Designing an antibody Fv against a Shinella sumterensis DUF6894 protein

The target was the DUF6894 domain-containing protein from Shinella sumterensis.

Target sequence: MPKFFFHIRTAFNFQPGEEGLEFGSSALARLGAIAAIREALSPAMSRGHTIDGRWFEIADEAGATVEVVSFNEAIRSA

Starting Fv, with each chain numbered sequentially: VH: QVQLQQSGAELMKPGASVKISCKATGYKLIFATTEWVKQRPGHGLEWIGEIKLILQELHYNEKFKGKATFTADKSSNTAYMQLSSLTSEDSAVYYCARMRTGMKKQKDYWGQGTSVTVSS VL: DIKMTQSPSSMYASLGERVTITCKASQDIFKFLNWFQQKPGKSPKTLIYRAKHLGDGVPSRFSGSGSGQDYSLTISSLEYEDMGIYYCLQNSNTQLTFGSGTKLEIK

Here is the predicted structure of the unmutated complex.
Amino acid sequence: MPKFFFHIRTAFNFQPGEEGLEFGSSALARLGAIAAIREALSPAMSRGHTIDGRWFEIADEAGATVEVVSFNEAIRSA
Amino acid sequence: QVQLQQSGAELMKPGASVKISCKATGYKLIFATTEWVKQRPGHGLEWIGEIKLILQELHYNEKFKGKATFTADKSSNTAYMQLSSLTSEDSAVYYCARMRTGMKKQKDYWGQGTSVTVSS
Amino acid sequence: DIKMTQSPSSMYASLGERVTITCKASQDIFKFLNWFQQKPGKSPKTLIYRAKHLGDGVPSRFSGSGSGQDYSLTISSLEYEDMGIYYCLQNSNTQLTFGSGTKLEIK
């Protein structure tokens, strides 16, 4: 199965995802990321003051970004 | 079926370290928050902390900073908690759990508990 | 950190009696309050999540209510299987806090 690297980025910082995670496609990796964001940030969203400047840059084994997932957009797209 | 299976009971000497495992089946730990909880005999439940793997977040109860360390093995879908510099105060049952809920329905899951006994 | 004050610490109640257990938070927790039941020798079991929603397989005699800082768990008609220790947990932030527990004994 292909490996994908889940990097976390803000306007000011970069947190590399150092371990590759296996998914059948970049689309499945993206869906997994959205689900994890919703689980982690649902309390803040429920309070109505979620401003989260993070996004995932999901990279393949070559280092190319194949998906981008905004944390704020993942929360609101419910 | 979703299950959290913890490692077996441990009898430890003061000053040693112990590593408790928590294997998840039926869901991927990478996408979940794993909570760790302490219960001493005759005492209540105490939150130790949590790990959110894909978000690369760790949150510790201040009381347990320096005592507990969370890690995970993504390939075996297993979370770990290491307790260091053991004393008699660390004798307890330790649970792993998935118990965060948000706006959407979610089932909570608890491990069966791991008894740690610290004796001289 | 958010302090949870749970009361009573213990109680005796008769079969069929209505039982109420309360938790008070030191600040608004926006209904992010769970209730757990723990029977002797067993792992905790979630009864109520988000203040009022019944967990899977939980009998309808259990209910939760509250908002802001004040929350309660009610057992409408006590049964023998309800004996155990009850805990609240707030999970509104990154520092989860349990209440101190309520030991419920039947007499």
């Amino acid at each position: 199965m292909p490996k994908f690297f889940f990097h976390i980025r803000t306007a000011f910082n970069f947190q590399p995802g150092e371990e590759g995670l296996e998914f059948g496609s970049s689309a499945l990796a993206r869906l997994g990321a959205i689900a994890a964001i919703r689980e982690a940030l649902s309390p803040a969203m429920s309070r109505g003051h979620t401003i989260d400047g993070r996004w995932f840059e999901i990279a393949d084994e070559a280092g190319a970004t194949v998906e981008v997932v905004s944390f704020n957009e993942a929360i609101r797209s419910a | 079926q979703v299950q959290l299976q913890q490692s077996g009971a441990e009898l430890m000497k003061p000053g040693a370290s112990v590593k408790i495992s928590c294997k998840a089946t039926g869901y991927k730990l990478i996408f979940a928050t794993t909570e760790w909880v302490k219960q001493r005999p005759g005492h209540g439940l105490e939150w130790i902390g949590e790990i959110k793997l894909i978000l690369q977040e760790l949150h510790y109860n201040e009381k347990f900073k320096g005592k507990a360390t969370f890690t995970a093995d993504k390939s075996s879908n297993t979370a770990y908690m290491q307790l260091s510099s053991l004393t008699s105060e660390d004798s307890a049952v330790y649970y792993c759990a998935r118990m965060r809920t948000g706006m959407k329905k979610q089932k909570d899951y608890w491990g069966q508990g791991t008894s740690v006994t610290v004796s001289s | 950190d958010i302090k949870m004050t749970q009361s009573p610490s213990s109680m005796y109640a008769s079969l069929g009696e209505r039982v109420t257990i309360t938790c008070k938070a030191s600040q608004d927790i926006f209904k992010f309050l769970n209730w757990f039941q723990q029977k002797p020798g067993k792992s905790p079991k979630t009864l109520i999540y988000r203040a009022k929603h019944l967990g899977d397989g939980v009998p309808s005699r259990f209910s939760g209510s509250g908002s802001g800082q004040d929350y309660s768990l009610t057992i409408s008609s006590l049964e023998y299987e309800d004996m155990g220790i009850y805990y609240c947990l707030q999970n509104s932030n990154t520092q989860l806090t349990f209440g101190s527990g309520t030991k419920l004994e039947i007499k």

All structures and outcomes described here are predictions from a structural model, and none was verified by measurement.

The first variant, heavy-chain Gly102Gln, ranked about level with the starting design and was not kept. The glycine in CDR-H3 had only grazed target Ser42, and the glutamine did little more against target Arg38 and Glu39. Heavy-chain Lys104 lost its close approach to the like-charged Arg38, with no net benefit.

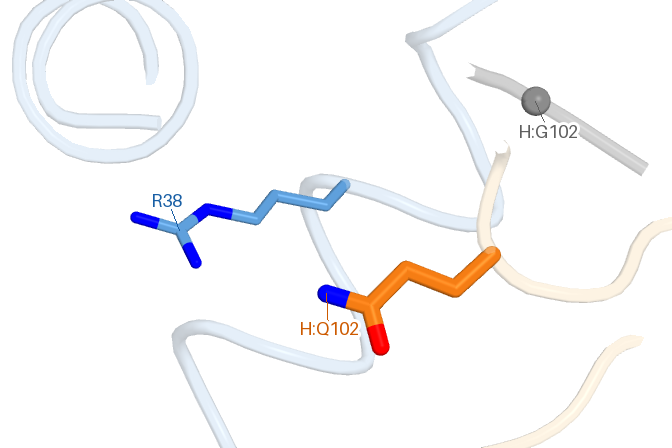
Heavy-chain Gly102Gln near target Arg38, with the old side chain in gray, the new one in orange and target residues in blue. Throughout, dashed lines are the polar contacts of just the one model drawn; the discussion ignores those that don't recur across predictions.

Heavy-chain Phe31Met + Leu55Glu + Thr101Val was strongly disfavored by the calculation, and the model could no longer place the antibody with confidence. Phe31 had rested on target Phe23, Gly32 and Ala36, and Leu55 on target Ala40 and Phe71, while Thr101 had no stable contact. Putting a carboxylate against that nonpolar surface was a plausible cost, though it was not tested separately.

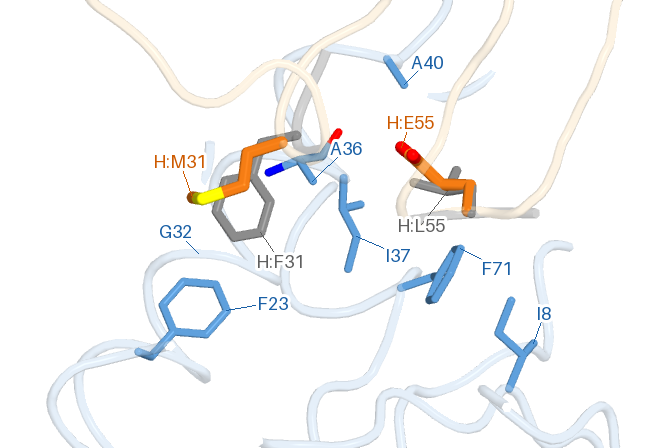
Heavy-chain Phe31Met + Leu55Glu with target Phe23, Ala36, Ala40 and Phe71.

Heavy-chain Phe31Tyr + Lys52Met + Gln56Phe + light-chain Ser92Phe ranked far lower and gave no reliable binding geometry. The mutations added a hydroxyl to the ring lying against target Phe23, removed a charge beside target Ala40, and brought aromatic bulk near target Ile8 and Arg47. Any of these could have been responsible.

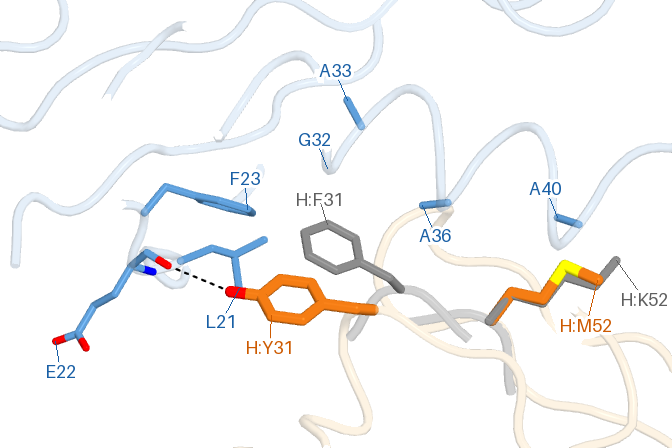
Heavy-chain Phe31Tyr + Lys52Met with target Phe23, Gly32, Ala36 and Ala40.

Combining heavy-chain Phe31Tyr + Arg98Gly + Thr101Ile + light-chain Phe32Tyr produced a much poorer predicted binder, again with an uncertain placement. Glycine could not replace the salt bridge from Arg98 to target Glu39. Both tyrosines also brought hydroxyls to nonpolar contacts, the light-chain one at target Pro43, so the suspects were several.

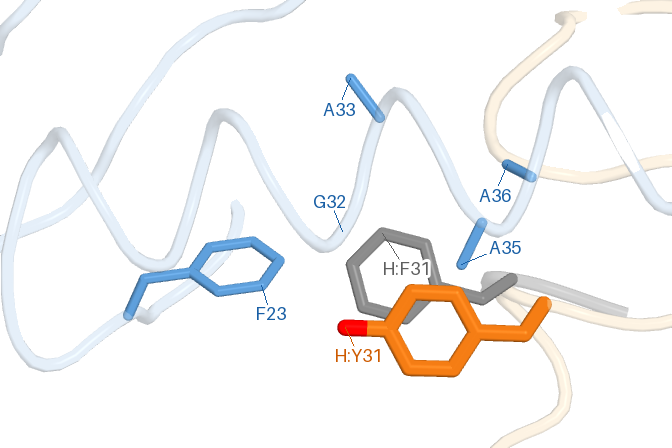
Heavy-chain Phe31Tyr with target Phe23, Gly32 and Ala36.

Heavy-chain Lys104Arg was predicted to stabilize the complex and became the parent sequence. The lysine had sat close to the positive charge of target Arg38, whereas the arginine lay against target Glu39 and formed a salt bridge with it. Neighboring heavy-chain Met103 also gained packing on Arg38. The longer reach and broad guanidinium group of arginine probably helped it find the carboxylate.

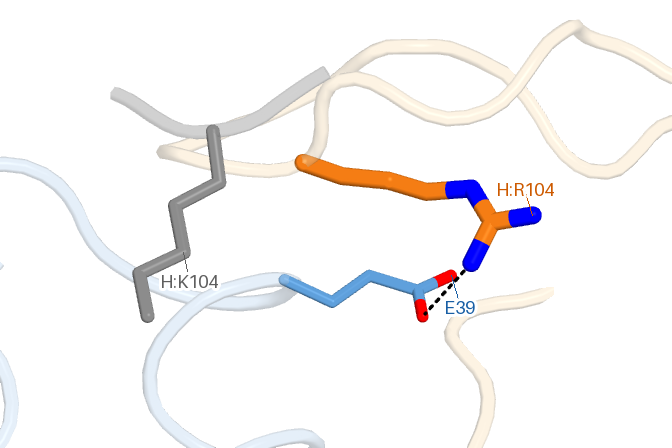
Heavy-chain Lys104Arg beside target Glu39.

Heavy-chain Lys105Trp ranked far below the new parent sequence. Neither side chain made a lasting contact with the target, so direct interactions did not explain the drop. Heavy-chain Met103 picked up target Ile75, but heavy-chain Thr101 lost a hydrogen bond to the backbone of target Glu39, and light-chain Phe30 left target Ala44. The bulky indole may have rearranged CDR-H3.

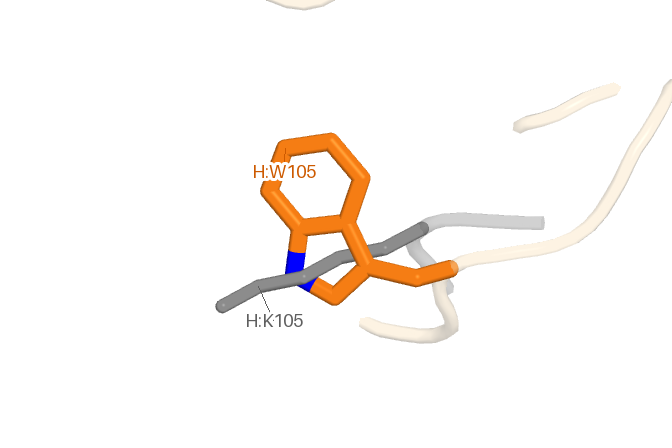
Heavy-chain Lys105Trp, with no target residue near enough to be drawn.

The calculation disfavored heavy-chain Gln56Arg + Glu57Phe + light-chain Ser92Glu. Arg56 traded a hydrogen bond to target Gln15 for one to the backbone of target Phe6, keeping the bond to target Pro16. Glu92 gained a salt bridge to target Arg47 and a backbone hydrogen bond to target Ala44. Against these gains, Phe57 could only lean on target Arg54, where the glutamate had paired with its charge, and heavy-chain Thr33, Thr101 and Met103 lost hydrogen bonds to target Arg38 or Glu39.

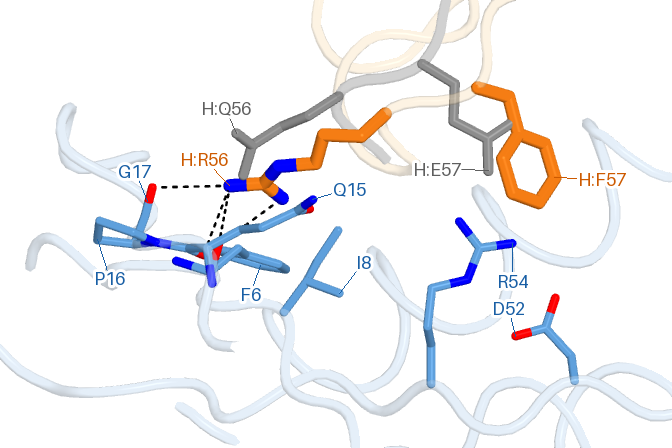
Heavy-chain Gln56Arg + Glu57Phe with target Phe6, Ile8, Gln15, Pro16 and Arg54.

Heavy-chain Gln56Gly + Thr101Ser + Met103Lys was predicted to destabilize the complex severely. Glycine gave up the glutamine's hold on target Ile8, Gln15 and Pro16, and serine lost the hydrogen bond to the target Glu39 backbone. Met103 had covered target Arg38, Ser42 and Pro43, but the lysine moved to target Ala78, perhaps repelled by Arg38. All three sites were thus degraded together.

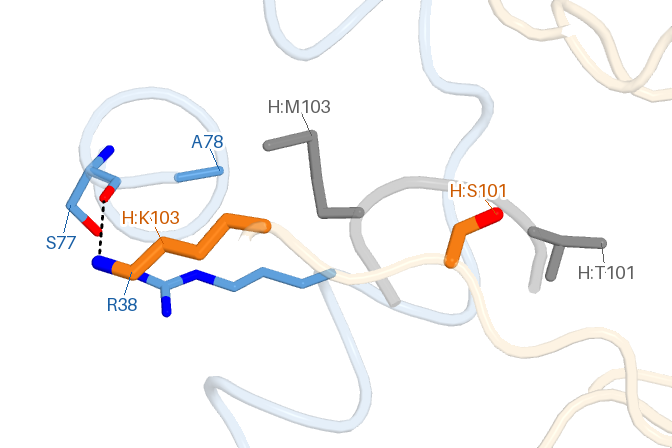
Heavy-chain Met103Lys + Thr101Ser with target Arg38, Ser77 and Ala78.

Heavy-chain Lys52Thr + Met99Thr + light-chain Ser92Gln left the ranking essentially unchanged, and the parent sequence stayed. Thr52 still touched target Ala40 but lacked the lysine's hydrogen bond to its backbone. Position 99 had no persistent target contact either way, and the uncharged Gln92 merely brushed target Pro43 and Arg47. CDR-H3 also lost hydrogen bonds, apparently at little cost.

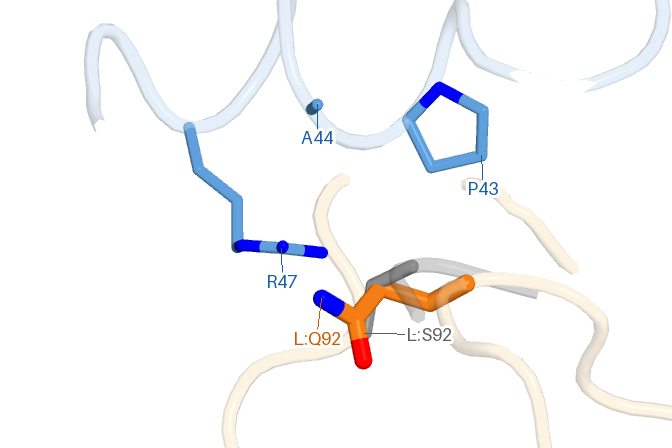
Light-chain Ser92Gln near target Pro43, Ala44 and Arg47.

Heavy-chain Gly102Trp + light-chain Ser92Phe + Asn93Ser was a poorer predicted binder. The tryptophan settled on target Glu39 and Pro43, and the phenylalanine on target Pro43, Ala44 and Arg47, where the small original residues had made only glancing contacts. Position 93 remained peripheral. The added bulk may have displaced other residues, since heavy-chain Gln56 left target Ile8 and CDR-H3 lost hydrogen bonds to the backbone of target Arg38 and Glu39.

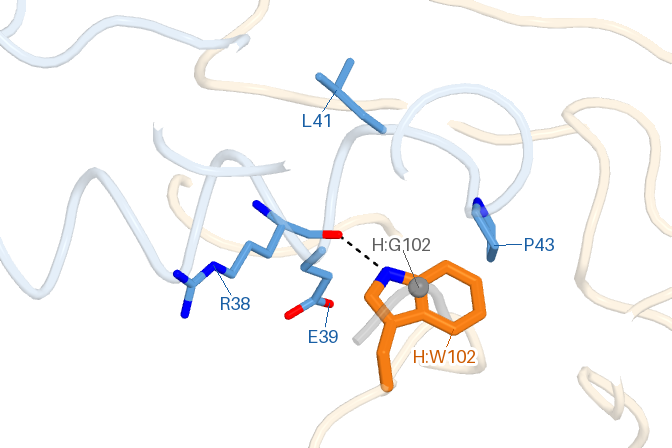
Heavy-chain Gly102Trp with target Arg38, Glu39, Leu41 and Pro43.

Heavy-chain Lys28Thr + Phe31Leu + Gln56Arg + light-chain Ser92Glu was favored by the calculation and replaced the parent sequence. Leu31 preserved the phenylalanine's hydrophobic contacts with target Leu21, Phe23 and Ala36, while Thr28 just reached Leu21. Arg56 gave up target Ile8 and Gln15 but kept the hydrogen bond to target Pro16 and formed a salt bridge with target Glu18. Glu92 again paired with target Arg47 and bonded backbone to backbone with target Ala44. The new charge pairs offered a reasonable explanation, although no mutation was isolated.

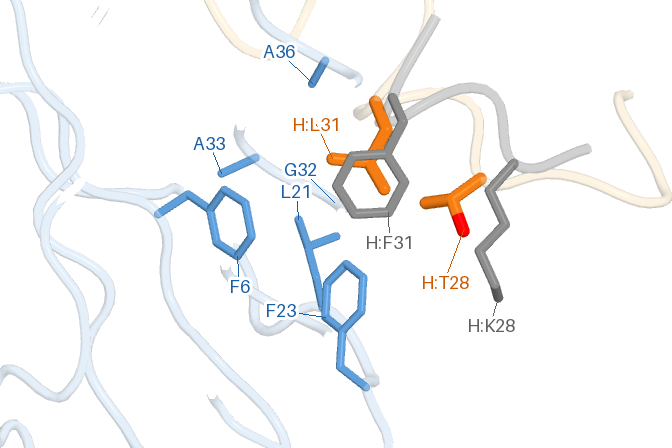
Heavy-chain Phe31Leu + Lys28Thr with target Leu21, Phe23 and Ala36.

On that background, heavy-chain Glu57Phe alone ranked far lower. The salt bridge to target Arg54 again gave way to simple packing, and heavy-chain Asp73 came close to the like-charged target Glu19. Extra contacts from heavy-chain Leu55 and Arg56 did not compensate. This pointed to the charge at position 57 as important, and suggested why the earlier variant combining Glu57Phe with Arg56 and Glu92 had fared poorly.

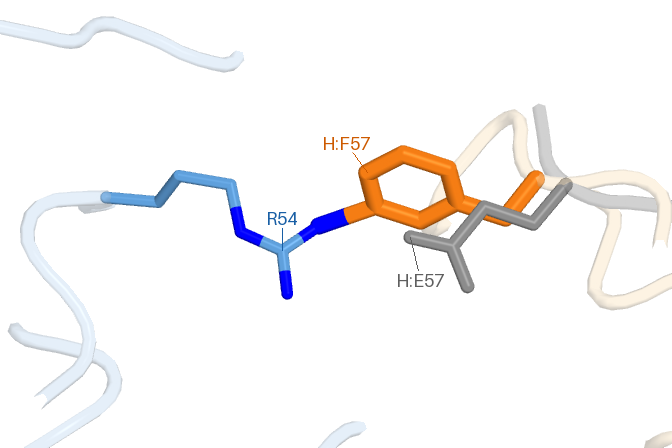
Heavy-chain Glu57Phe beside target Arg54.

Heavy-chain Ile30Glu + Thr33Pro + light-chain Thr94Tyr was a better predicted binder and was carried forward. Glu30 lay on target Leu21 as the isoleucine had, and Tyr94, like the threonine, scarcely met target Ser42. Pro33 replaced a backbone hydrogen bond to target Glu39 with packing on Glu39 and Ala40, and its ring may have stiffened the loop. Heavy-chain Leu31 lost target Leu21 and Ala36, but CDR-H2 fitted more closely, with Ile54 reaching Ala36 and Arg56 engaging target Phe6 and Ile8. The gain could not be assigned to one mutation.

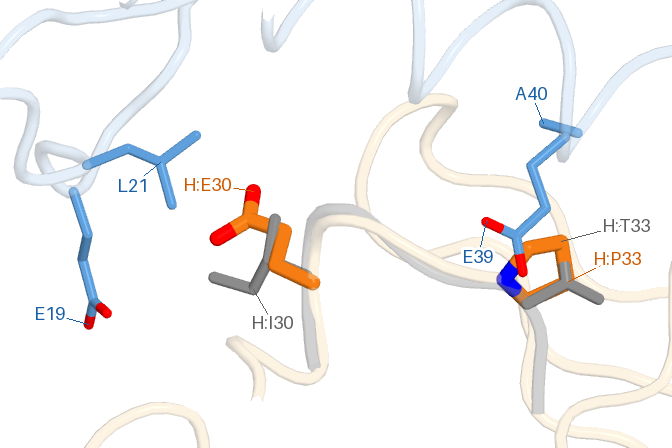
Heavy-chain Thr33Pro + Ile30Glu with target Glu19, Leu21, Glu39 and Ala40.

Heavy-chain Glu57Phe + Lys105Trp + light-chain Phe32Asn was predicted to destabilize the complex. Phe57 lost the salt bridge to target Arg54 and found nothing in its place, Trp105 stayed clear of the target, and Asn32 offered target Pro43 a small polar group instead of an aromatic ring. Both heavy-chain mutations had already been unfavorable alone, so the effect of Asn32 remained unclear.

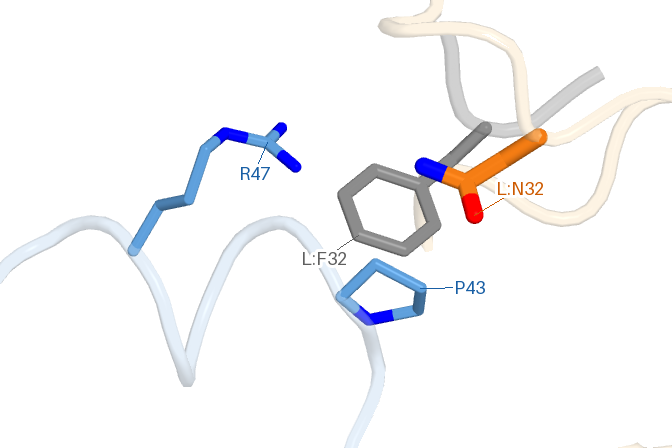
Light-chain Phe32Asn with target Pro43 and Arg47.

With heavy-chain Leu55Lys + Gly102Tyr + light-chain Glu92Asp, the design ranked much lower and had no dependable modelled orientation. As in the Leu55Glu variant, a charge replaced the leucine that had faced target Ala40 and Phe71. However, the tyrosine also added bulk near target Pro43, and the shorter aspartate may have struggled to reach target Arg47.

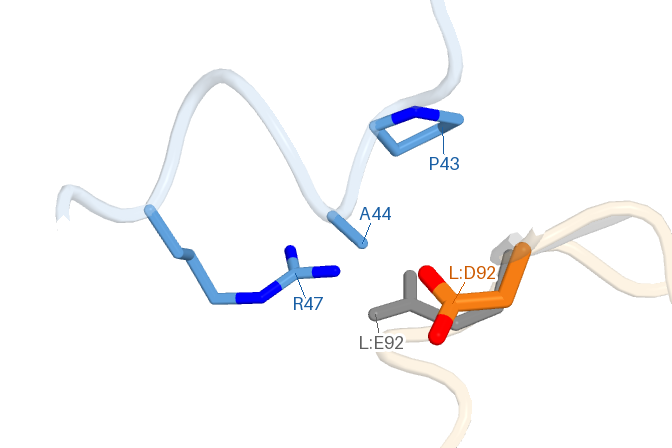
Light-chain Glu92Asp laid onto the parent pose, with target Pro43, Ala44 and Arg47.

Heavy-chain Lys52Leu was neither favored nor disfavored to any real extent, and was not adopted. The leucine lost the hydrogen bond to the backbone of target Ala40 and most of the packing there. Heavy-chain Arg100 moved onto Ala40 and light-chain Tyr94 engaged target Leu41 and Ser42, perhaps offsetting this and other losses in CDR-H2.

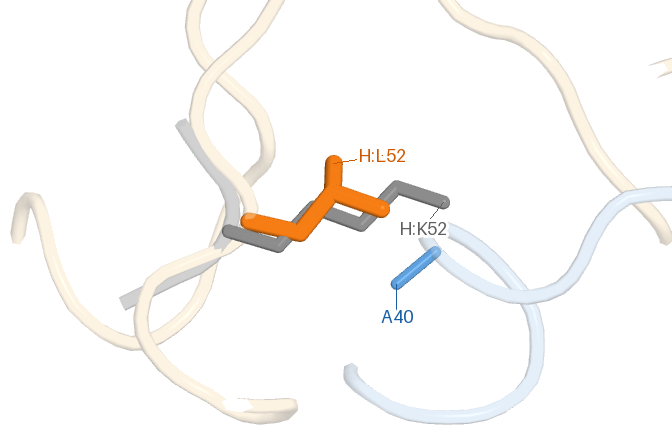
Heavy-chain Lys52Leu beside target Ala40.

Heavy-chain Ile54Glu + Arg56Lys + Arg98Met was a far poorer predicted binder, for which the model settled on no convincing complex. A carboxylate replaced the isoleucine nestled among target Phe6, Ala36 and Phe56. Lysine was less suited than arginine to bridging the backbones of target Phe6 and Pro16, and methionine could not pair with target Glu39. Each change could have contributed.

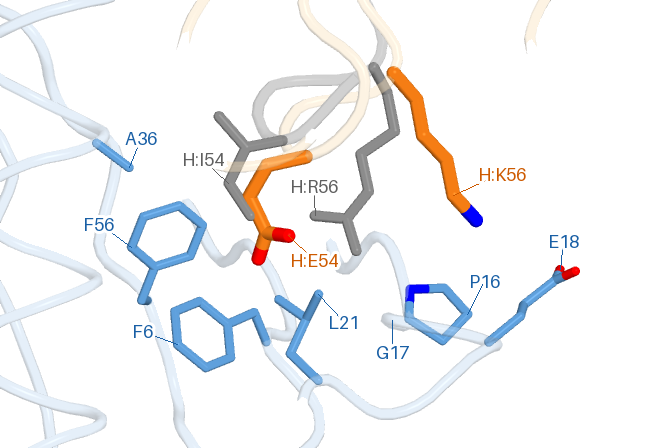
Heavy-chain Arg56Lys + Ile54Glu laid onto the parent pose, with target Phe6, Pro16, Ala36 and Phe56.

The best design overall carried heavy-chain Lys28Thr + Ile30Glu + Phe31Leu + Thr33Pro + Gln56Arg + Lys104Arg + light-chain Ser92Glu + Thr94Tyr. It ranked far above the start, with a confidently predicted interface. In its model, heavy-chain Arg104 was close to target Arg38 and no longer paired with Glu39, and heavy-chain Arg56 no longer paired with target Glu18, so those salt bridges deserved caution.

Final sequence: VH: QVQLQQSGAELMKPGASVKISCKATGYTLELAPTEWVKQRPGHGLEWIGEIKLILRELHYNEKFKGKATFTADKSSNTAYMQLSSLTSEDSAVYYCARMRTGMRKQKDYWGQGTSVTVSS VL: DIKMTQSPSSMYASLGERVTITCKASQDIFKFLNWFQQKPGKSPKTLIYRAKHLGDGVPSRFSGSGSGQDYSLTISSLEYEDMGIYYCLQNENYQLTFGSGTKLEIK

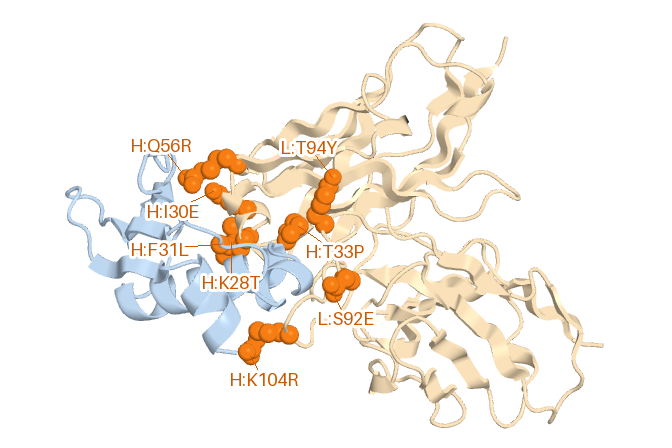
The whole final complex, with the target in pale blue, the antibody in pale orange and side chains that differ from the start as orange spheres.

The predictions favored a hydrophobic core flanked by matched charges. Nonpolar side chains at heavy-chain 31, 54 and 55 covered target Phe23, Phe6, Ala36, Phe56, Ala40 and Phe71, with heavy-chain Pro33 on target Glu39 and Ala40, and light-chain Phe30 and Phe32 on target Arg47 and Pro43. Target Arg54 was best met by a glutamate at heavy-chain 57, target Arg47 by a glutamate at light-chain 92, and target Glu39 by an arginine at heavy-chain 98. Arginine also suited heavy-chain 56, where it donated hydrogen bonds to the target backbone, and was preferred to lysine at heavy-chain 104. Heavy-chain 52 tolerated leucine or threonine.

The clearest changes to avoid were phenylalanine at heavy-chain 57 and tryptophan at heavy-chain 105. The calculation also disfavored variants with a charge at heavy-chain 54 or 55, a tyrosine at heavy-chain 31, an aromatic residue at heavy-chain 102 or no arginine at heavy-chain 98, although those were tested only alongside other mutations.